Mutating a Helical Minibinder Against CutA

The starting design was an 87-residue helical minibinder that laid three helices against its target, the bacterial divalent-cation tolerance protein CutA. All structures and binding effects described here are computed estimates that only experiments could confirm.

Target sequence: MAEPVEPLVVWVYVTASCEEEAVCLARTVVEERLAACANVLGSVRSIYRWEDELRDESEAAFVLKTTDERFGALEERLRAIHSYASPCIIALPASDGSEVFMNWVREEVRG

Starting binder sequence: GNYYREFARANEEDVKRYRELSDEAIEKIVRKLIRRVRRLIAAGIERNRRDILRYLKFIASALNYFPKLREKFGEEVERLIEEVMSQ

Folding the sequences together gives this model.
């Protein structure tokens, strides 16, 4: 985050109830220029503890590319439209990447 | 009172974004959410009220937008809403 003027590209990991929802959410946020692109990774098994029980559920995962400046708006939008009350939404900063691709991401979500 | 109608209007615009999902996909989503609501109620309505209400509003809005879902789940969801609002 202590980078120059250009916003930092972030990789955002999101889970959804199923692949069709993942596609729906991804389309929405890319169309609205909150993310430059999305990769729907498909099925994942989510293993976690809930109320002293170990849960093992089938879900879908997708990845979004955006910037740290846009992440807040992206998260807010996803929380508003997601079927889950508390969806998994995690941003990871890109430590490096091809200059052309990184600049393209920044331009697509400029707002 | 009839809380169902109020809940069904709460997420009208958000649920429309799911309009292109297959009937099977939207039904699976709703079934999963109902299961989550029942688990949260069992764990304690008071401590989980925010999440329970968030789910019930989404579910009711979905049932209002997708008539086949209302026919299948409407009575159950109405009972869940009444149970939560009575406490």
């Amino acid at each position: 985050m202590a980078e120059p003027v250009e916003p930092l590209v972030v990789w955002v990991y999101v889970t959804a109830s199923c692949e069709e929802e993942a596609v729906c959410l991804a389309r929405t946020v890319v169309e609205e220029r909150l993310a430059a692109c999305a990769n729907v990774l498909g099925s994942v098994r989510s293993i976690y503890r809930w109320e002293d029980e170990l849960r093992d559920e089938s879900e879908a995962a997708f990845v979004l590319k955006t910037t740290d400046e846009r992440f807040g708006a992206l998260e807010e939008r996803l929380r508003a439209i997601h079927s889950y009350a508390s969806p998994c939404i995690i941003a990871l900063p890109a430590s490096d990447g091809s200059e052309v691709f990184m600049n393209w991401v920044r331009e697509e979500v400029r707002g | 009172g009839n809380y169902y109608r109020e809940f069904a209007r709460a997420n009208e615009e958000d649920v429309k974004r799911y309009r292109e999902l297959s009937d099977e996909a939207i039904e699976k989503i709703v079934r999963k959410l109902i299961r989550r609501v029942r688990r949260l109620i069992a764990a304690g309505i008071e401590r989980n009220r925010r999440d329970i209400l968030r789910y019930l509003k989404f579910i009711a809005s979905a049932l209002n937008y997708f008539p086949k879902l209302r026919e299948k789940f409407g009575e159950e969801v109405e009972r869940l809403i009444e149970e939560v609002m009575s406490q």

The binder's first helix and the following loop lay along the target helix bearing E20, E21 and C24. Its second helix stretched from target C18 to the strands carrying W50 and E57, and its third covered the target loop from H82 to A85. Each mutant was built from the running best, initially this design, and compared with it.

The first mutation was A to E at position 43, in the binder's second helix, where the alanine rested against target E51. The mutant ranked far worse and had no reliable docked structure. A longer, negatively charged side chain probably both crowded and repelled the target glutamate.

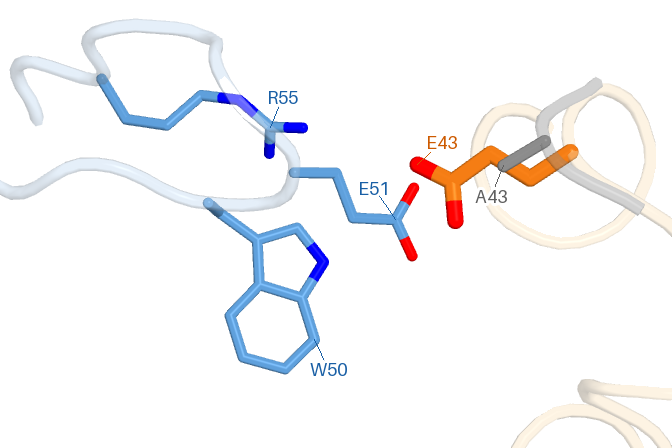
A to E at position 43 near target W50, E51 and R55, with the old side chain gray, the new one orange and target residues blue. Dashes in these pictures mark polar contacts in a single prediction; a bond that most other predictions lack is treated as absent in the text.

In the third helix, Y to D at position 55 replaced a tyrosine that lay against target Y84 and A85 and hydrogen-bonded to the A85 backbone. Computed binding fell sharply, and the binder could not be placed with confidence. Aspartate is probably too short to reach that backbone or cover the loop.

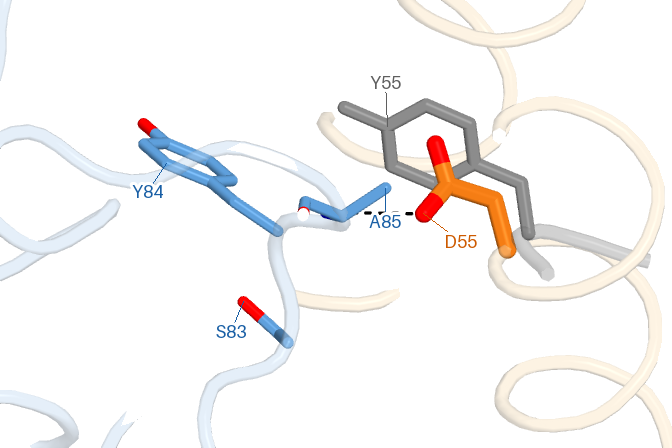
Y to D at position 55, beside target S83, Y84 and A85.

One turn earlier, D to E at position 51 lengthened a binder side chain that touched target A85. This mutant ranked better and became the running best. The glutamate still touched A85, while elsewhere the backbone of binder S22 gained a hydrogen bond to target E20 and binder R36 lost its salt bridge to target E59. The extra methylene may have let the binder settle differently, though the local contacts gave no clear explanation.

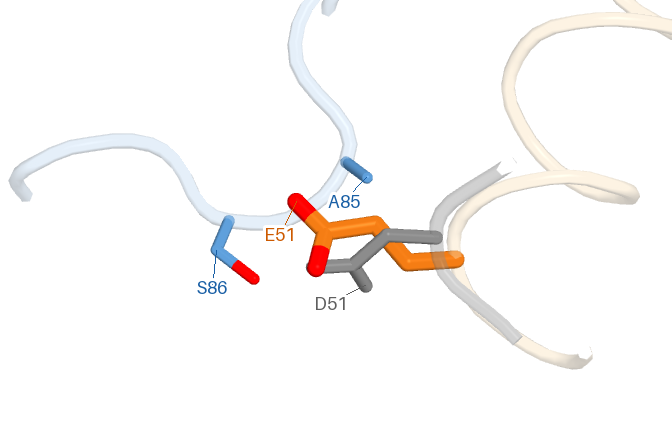
D to E at position 51, with target A85 and S86.

The next mutant combined R to E at position 5, in the first helix, with L to I at position 53, in the third. Neither original residue made lasting contact with CutA. The result was a better predicted binder, and both mutations were carried forward. The new residues also stayed off the target, so any benefit was presumably indirect, through overall charge or helix packing, and could not be assigned to either one.

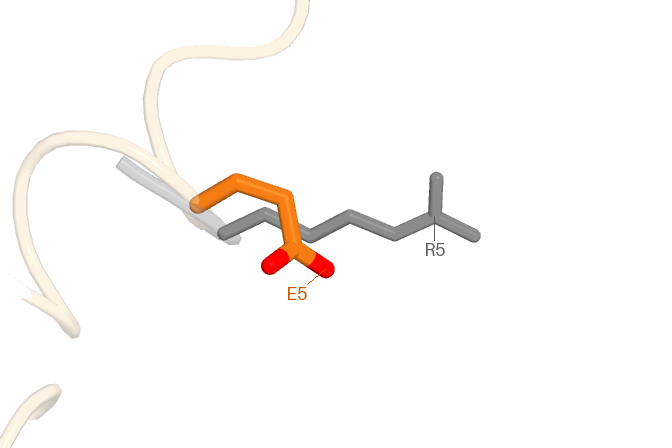
R to E at position 5, with no target residue close enough to show.

Y to F at position 55 removed only the hydroxyl from the binder tyrosine that covered target Y84 and A85 and bonded to the A85 backbone. The mutant ranked much worse, with no dependable binding mode. Taken with the aspartate result, this suggests that the site needs a hydrogen-bonding group held at the full reach of the ring.

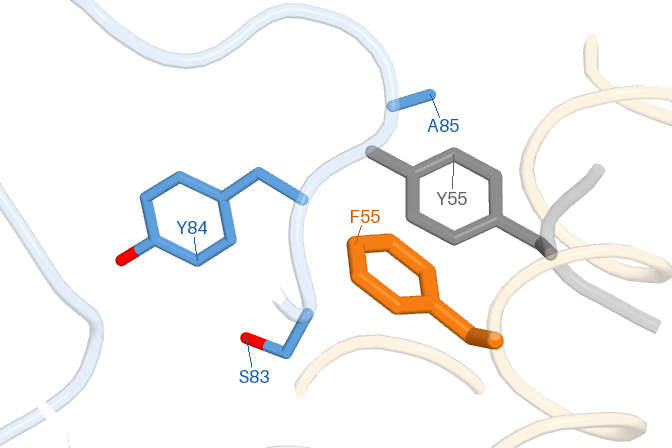
Y to F at position 55, beside target S83, Y84 and A85.

Further along the third helix, F to I at position 58 exchanged a ring that pressed on target S83 for a branched aliphatic group. Computed binding went down steeply, and the docking became uncertain. Isoleucine is also hydrophobic, but probably lacks the reach and flat face to lie across this loop.

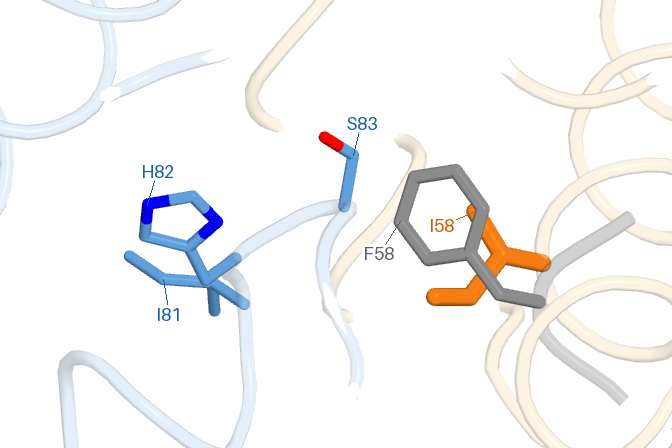
F to I at position 58, near target I81, H82 and S83.

L to S at position 40 was then paired with E to L at position 51. The binder's leucine had leaned on target W50, and its glutamate on target A85. This was a far poorer predicted binder, lacking a well-defined complex. Serine may have left the tryptophan uncovered, or the new leucine may have suited a polar site badly; the two effects could not be separated.

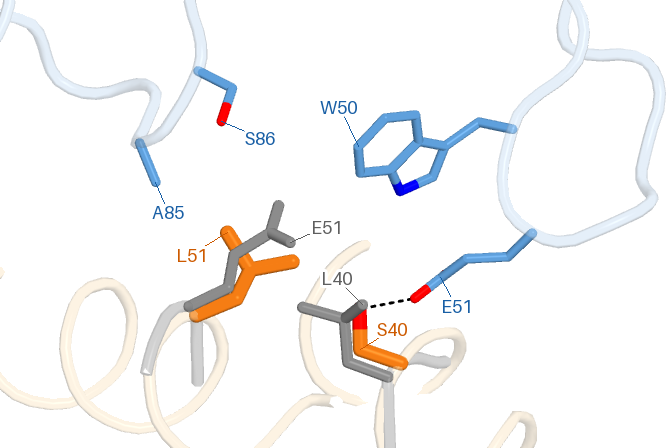
L to S at position 40 and E to L at position 51, with target W50, E51, A85 and S86.

Near the start of the second helix, A to D at position 25 altered a small residue tucked against target E20. The mutant ranked far below the running best and yielded no trustworthy arrangement of the two chains. Placing one carboxylate so close to another was the likely cause.

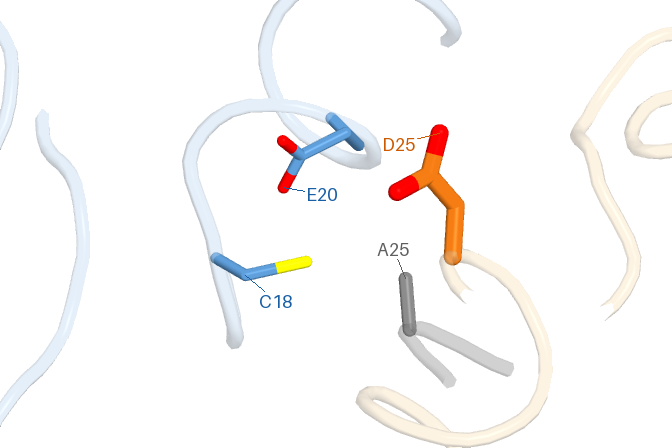
A to D at position 25, next to target C18 and E20.

L to Y at position 33, midway along the same helix, enlarged a side chain that sat against target S83. Computed binding dropped a long way, and no convincing complex emerged. The space that held leucine was probably too tight for a rigid ring with a polar tip.

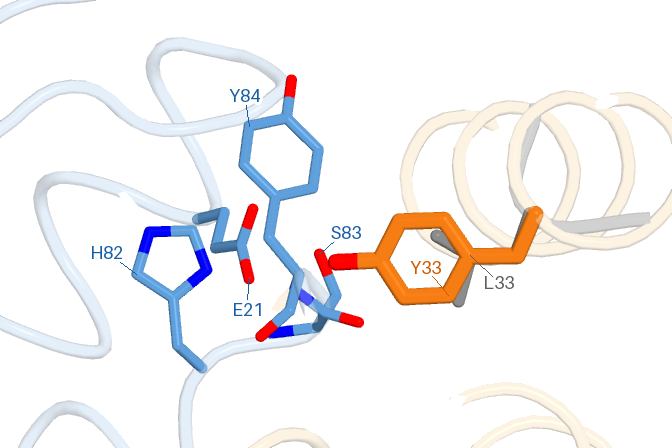
L to Y at position 33, overlaid on the earlier design's pose with target E21, H82, S83 and Y84.

I to Q at position 29 changed a second-helix residue that touched target C18 and E21. This mutant was a much poorer predicted binder, and its position on CutA was unresolved. Glutamine presumably could not reproduce the compact nonpolar surface that isoleucine offered the cysteine.

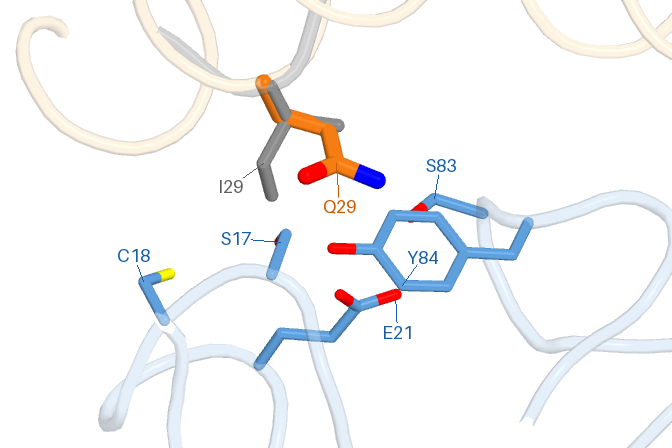
I to Q at position 29, overlaid on the earlier design's pose with target S17, C18, E21, S83 and Y84.

In the binder's fourth helix, G to R at position 74 replaced a residue with no persistent target contact. Computed binding went up, and the mutation joined the running best. The arginine made no persistent contact either. Meanwhile binder D14 left target I81, and binder R17 lost both a salt bridge to target E32 and an unfavorable approach to target R77. These mixed changes did not explain the gain, but replacing flexible glycine may have steadied the helix.

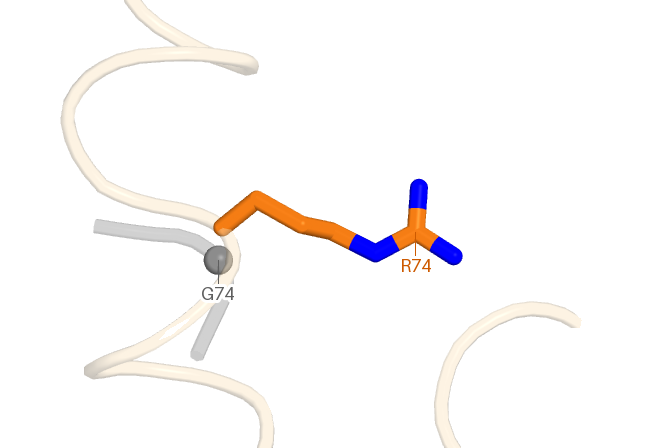
G to R at position 74, with no target residue within drawing range.

Y to W at position 18 changed a first-helix tyrosine that lay against target E21 and C24 and hydrogen-bonded to E21 and the backbones of I81 and S83. The mutant ranked far worse. Tryptophan touched E21 and S83 and kept the bond to I81, but lost the other two bonds and the C24 contact. The backbone of binder S22 also let go of target E20. The larger ring apparently could not bridge the target's helix and loop as tyrosine had.

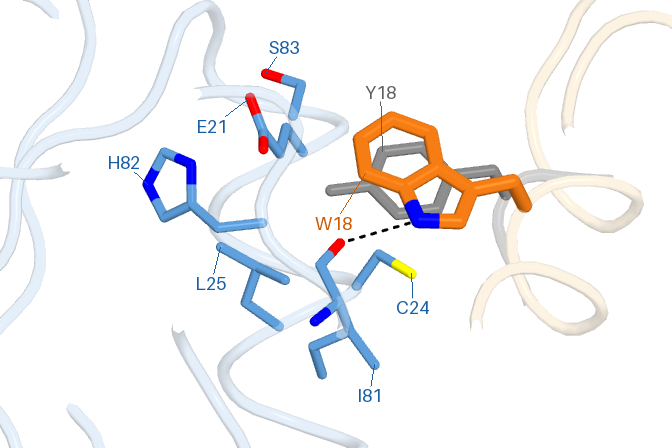
Y to W at position 18, among target E21, C24, I81 and S83.

Another mutant joined Y to F at position 18 with R to D at position 54. Besides the tyrosine's links to target E21, I81 and S83, this involved a third-helix arginine that touched target A85 and bonded to the backbones of R79, H82 and Y84. Computed binding declined heavily, leaving no credible docked model. Phenylalanine lacks the hydroxyl, and aspartate cannot donate hydrogen bonds to backbone carbonyls, so either mutation or both could have been responsible.

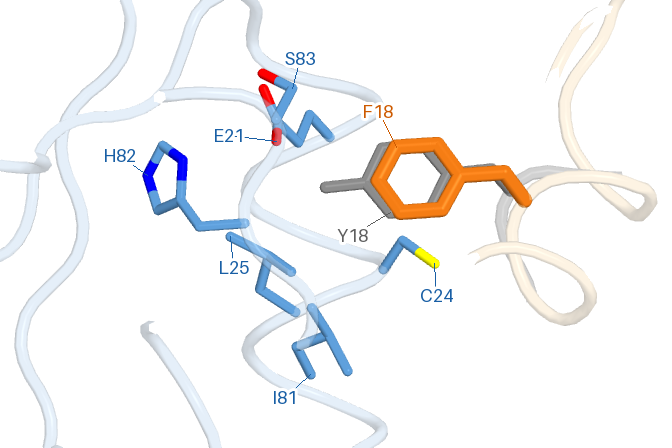
Y to F at position 18, among target E21, C24, I81 and S83.

I to G at position 29 removed the binder side chain resting on target C18. The mutant ranked much worse and could not be docked reliably. Glycine may have loosened the helix, but the similar outcome with glutamine points to a shared loss of hydrophobic packing.

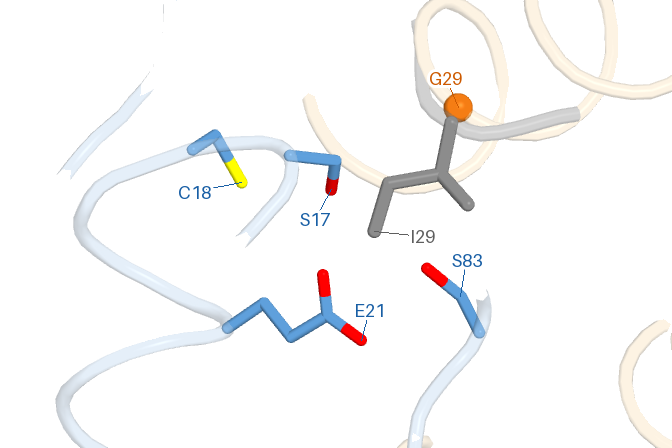
I to G at position 29, near target S17, C18, E21 and S83.

In the loop between the first two helices, S to F at position 22 replaced a serine that held target E20 through both its side chain and its backbone. A far poorer predicted binder resulted, with no clear placement on the target. Phenylalanine cannot make the side-chain bond, and its bulk probably hindered the backbone bond too.

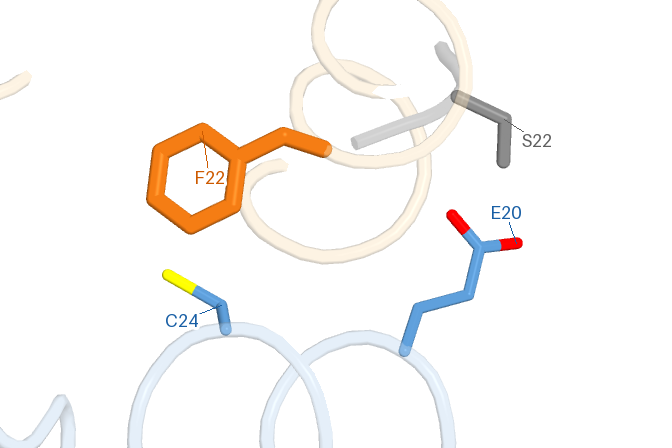
S to F at position 22, overlaid on the earlier design's pose with target E20 and C24.

A to E at position 25 put a longer side chain in place of the binder alanine touching target E20. Computed binding went down markedly. The glutamate still touched E20, and new salt bridges linked binder K28 to target E20 and binder R39 to target E57. However, binder S22 lost both bonds to E20, and binder Y18 lost its bond to the target's S83 backbone. As with aspartate, the added acid probably disturbed the fit around E20, and the salt bridges did not compensate.

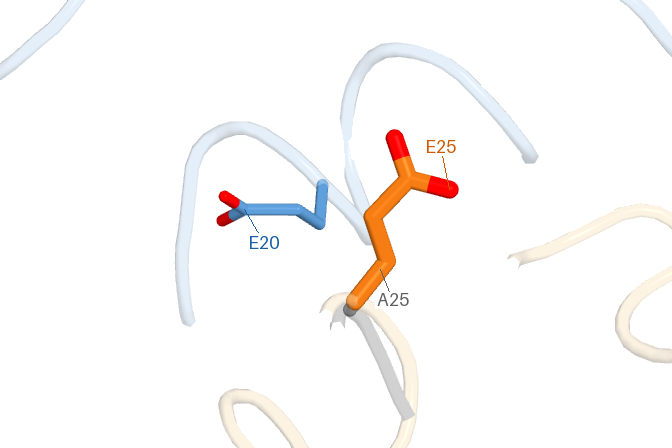
A to E at position 25 beside target E20, with the old binder overlaid on the new pose.

Y to T at position 18 substituted a short hydroxyl-bearing residue for the binder tyrosine that contacted target E21, C24, I81 and S83. The mutant ranked far worse. Threonine made no stable contact with CutA, suggesting that a hydroxyl serves here only if a ring carries it out to its partners.

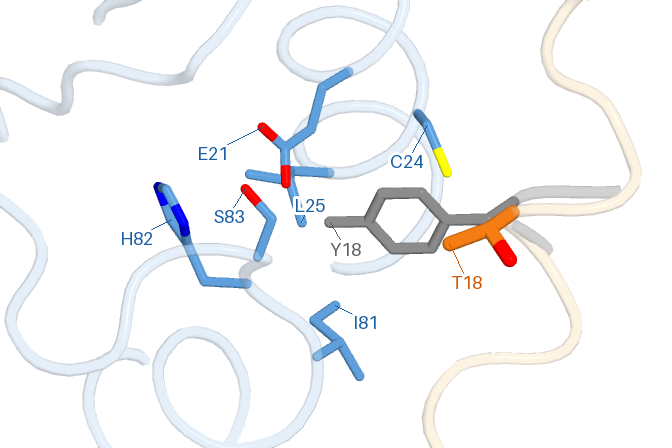
Y to T at position 18, among target E21, C24, I81 and S83.

The best design overall carried four mutations: R to E at position 5, D to E at position 51, L to I at position 53 and G to R at position 74. It ranked far better than the starting design, and its interface was predicted with confidence.

Final binder sequence: GNYYEEFARANEEDVKRYRELSDEAIEKIVRKLIRRVRRLIAAGIERNRREIIRYLKFIASALNYFPKLREKFREEVERLIEEVMSQ

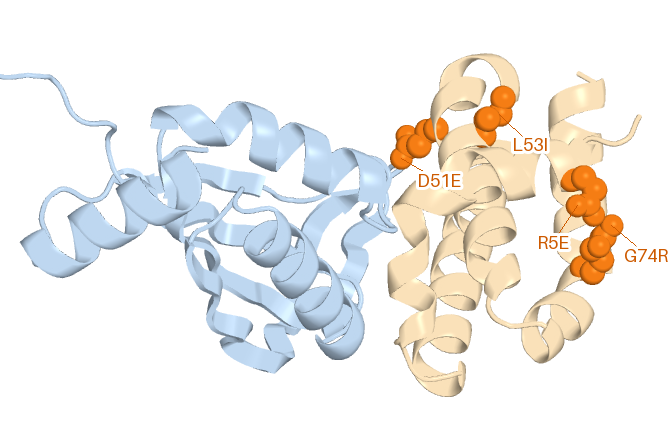
The whole final complex, with the target pale blue, the binder pale orange and side chains that differ from the start as orange spheres.

The predictions favor a binder that grips the backbone of the target's I81 to A85 stretch while covering it with well-fitted side chains. That means tyrosines at binder positions 18 and 55, phenylalanine at 58 and leucine at 33. Binder R54 adds backbone bonds and L40 covers target W50, although neither was mutated alone. Around target C18 and E20, the favored binder residues are a hydrophobic isoleucine at 29, a small hydrogen-bonding serine at 22 and a compact alanine at 25.

The predictions disfavor acids at binder positions 25 and 43, which face target glutamates, and even conservative replacements of the interface aromatics. They leave room for change at binder position 51, where glutamate was preferred to aspartate, and at positions away from the target.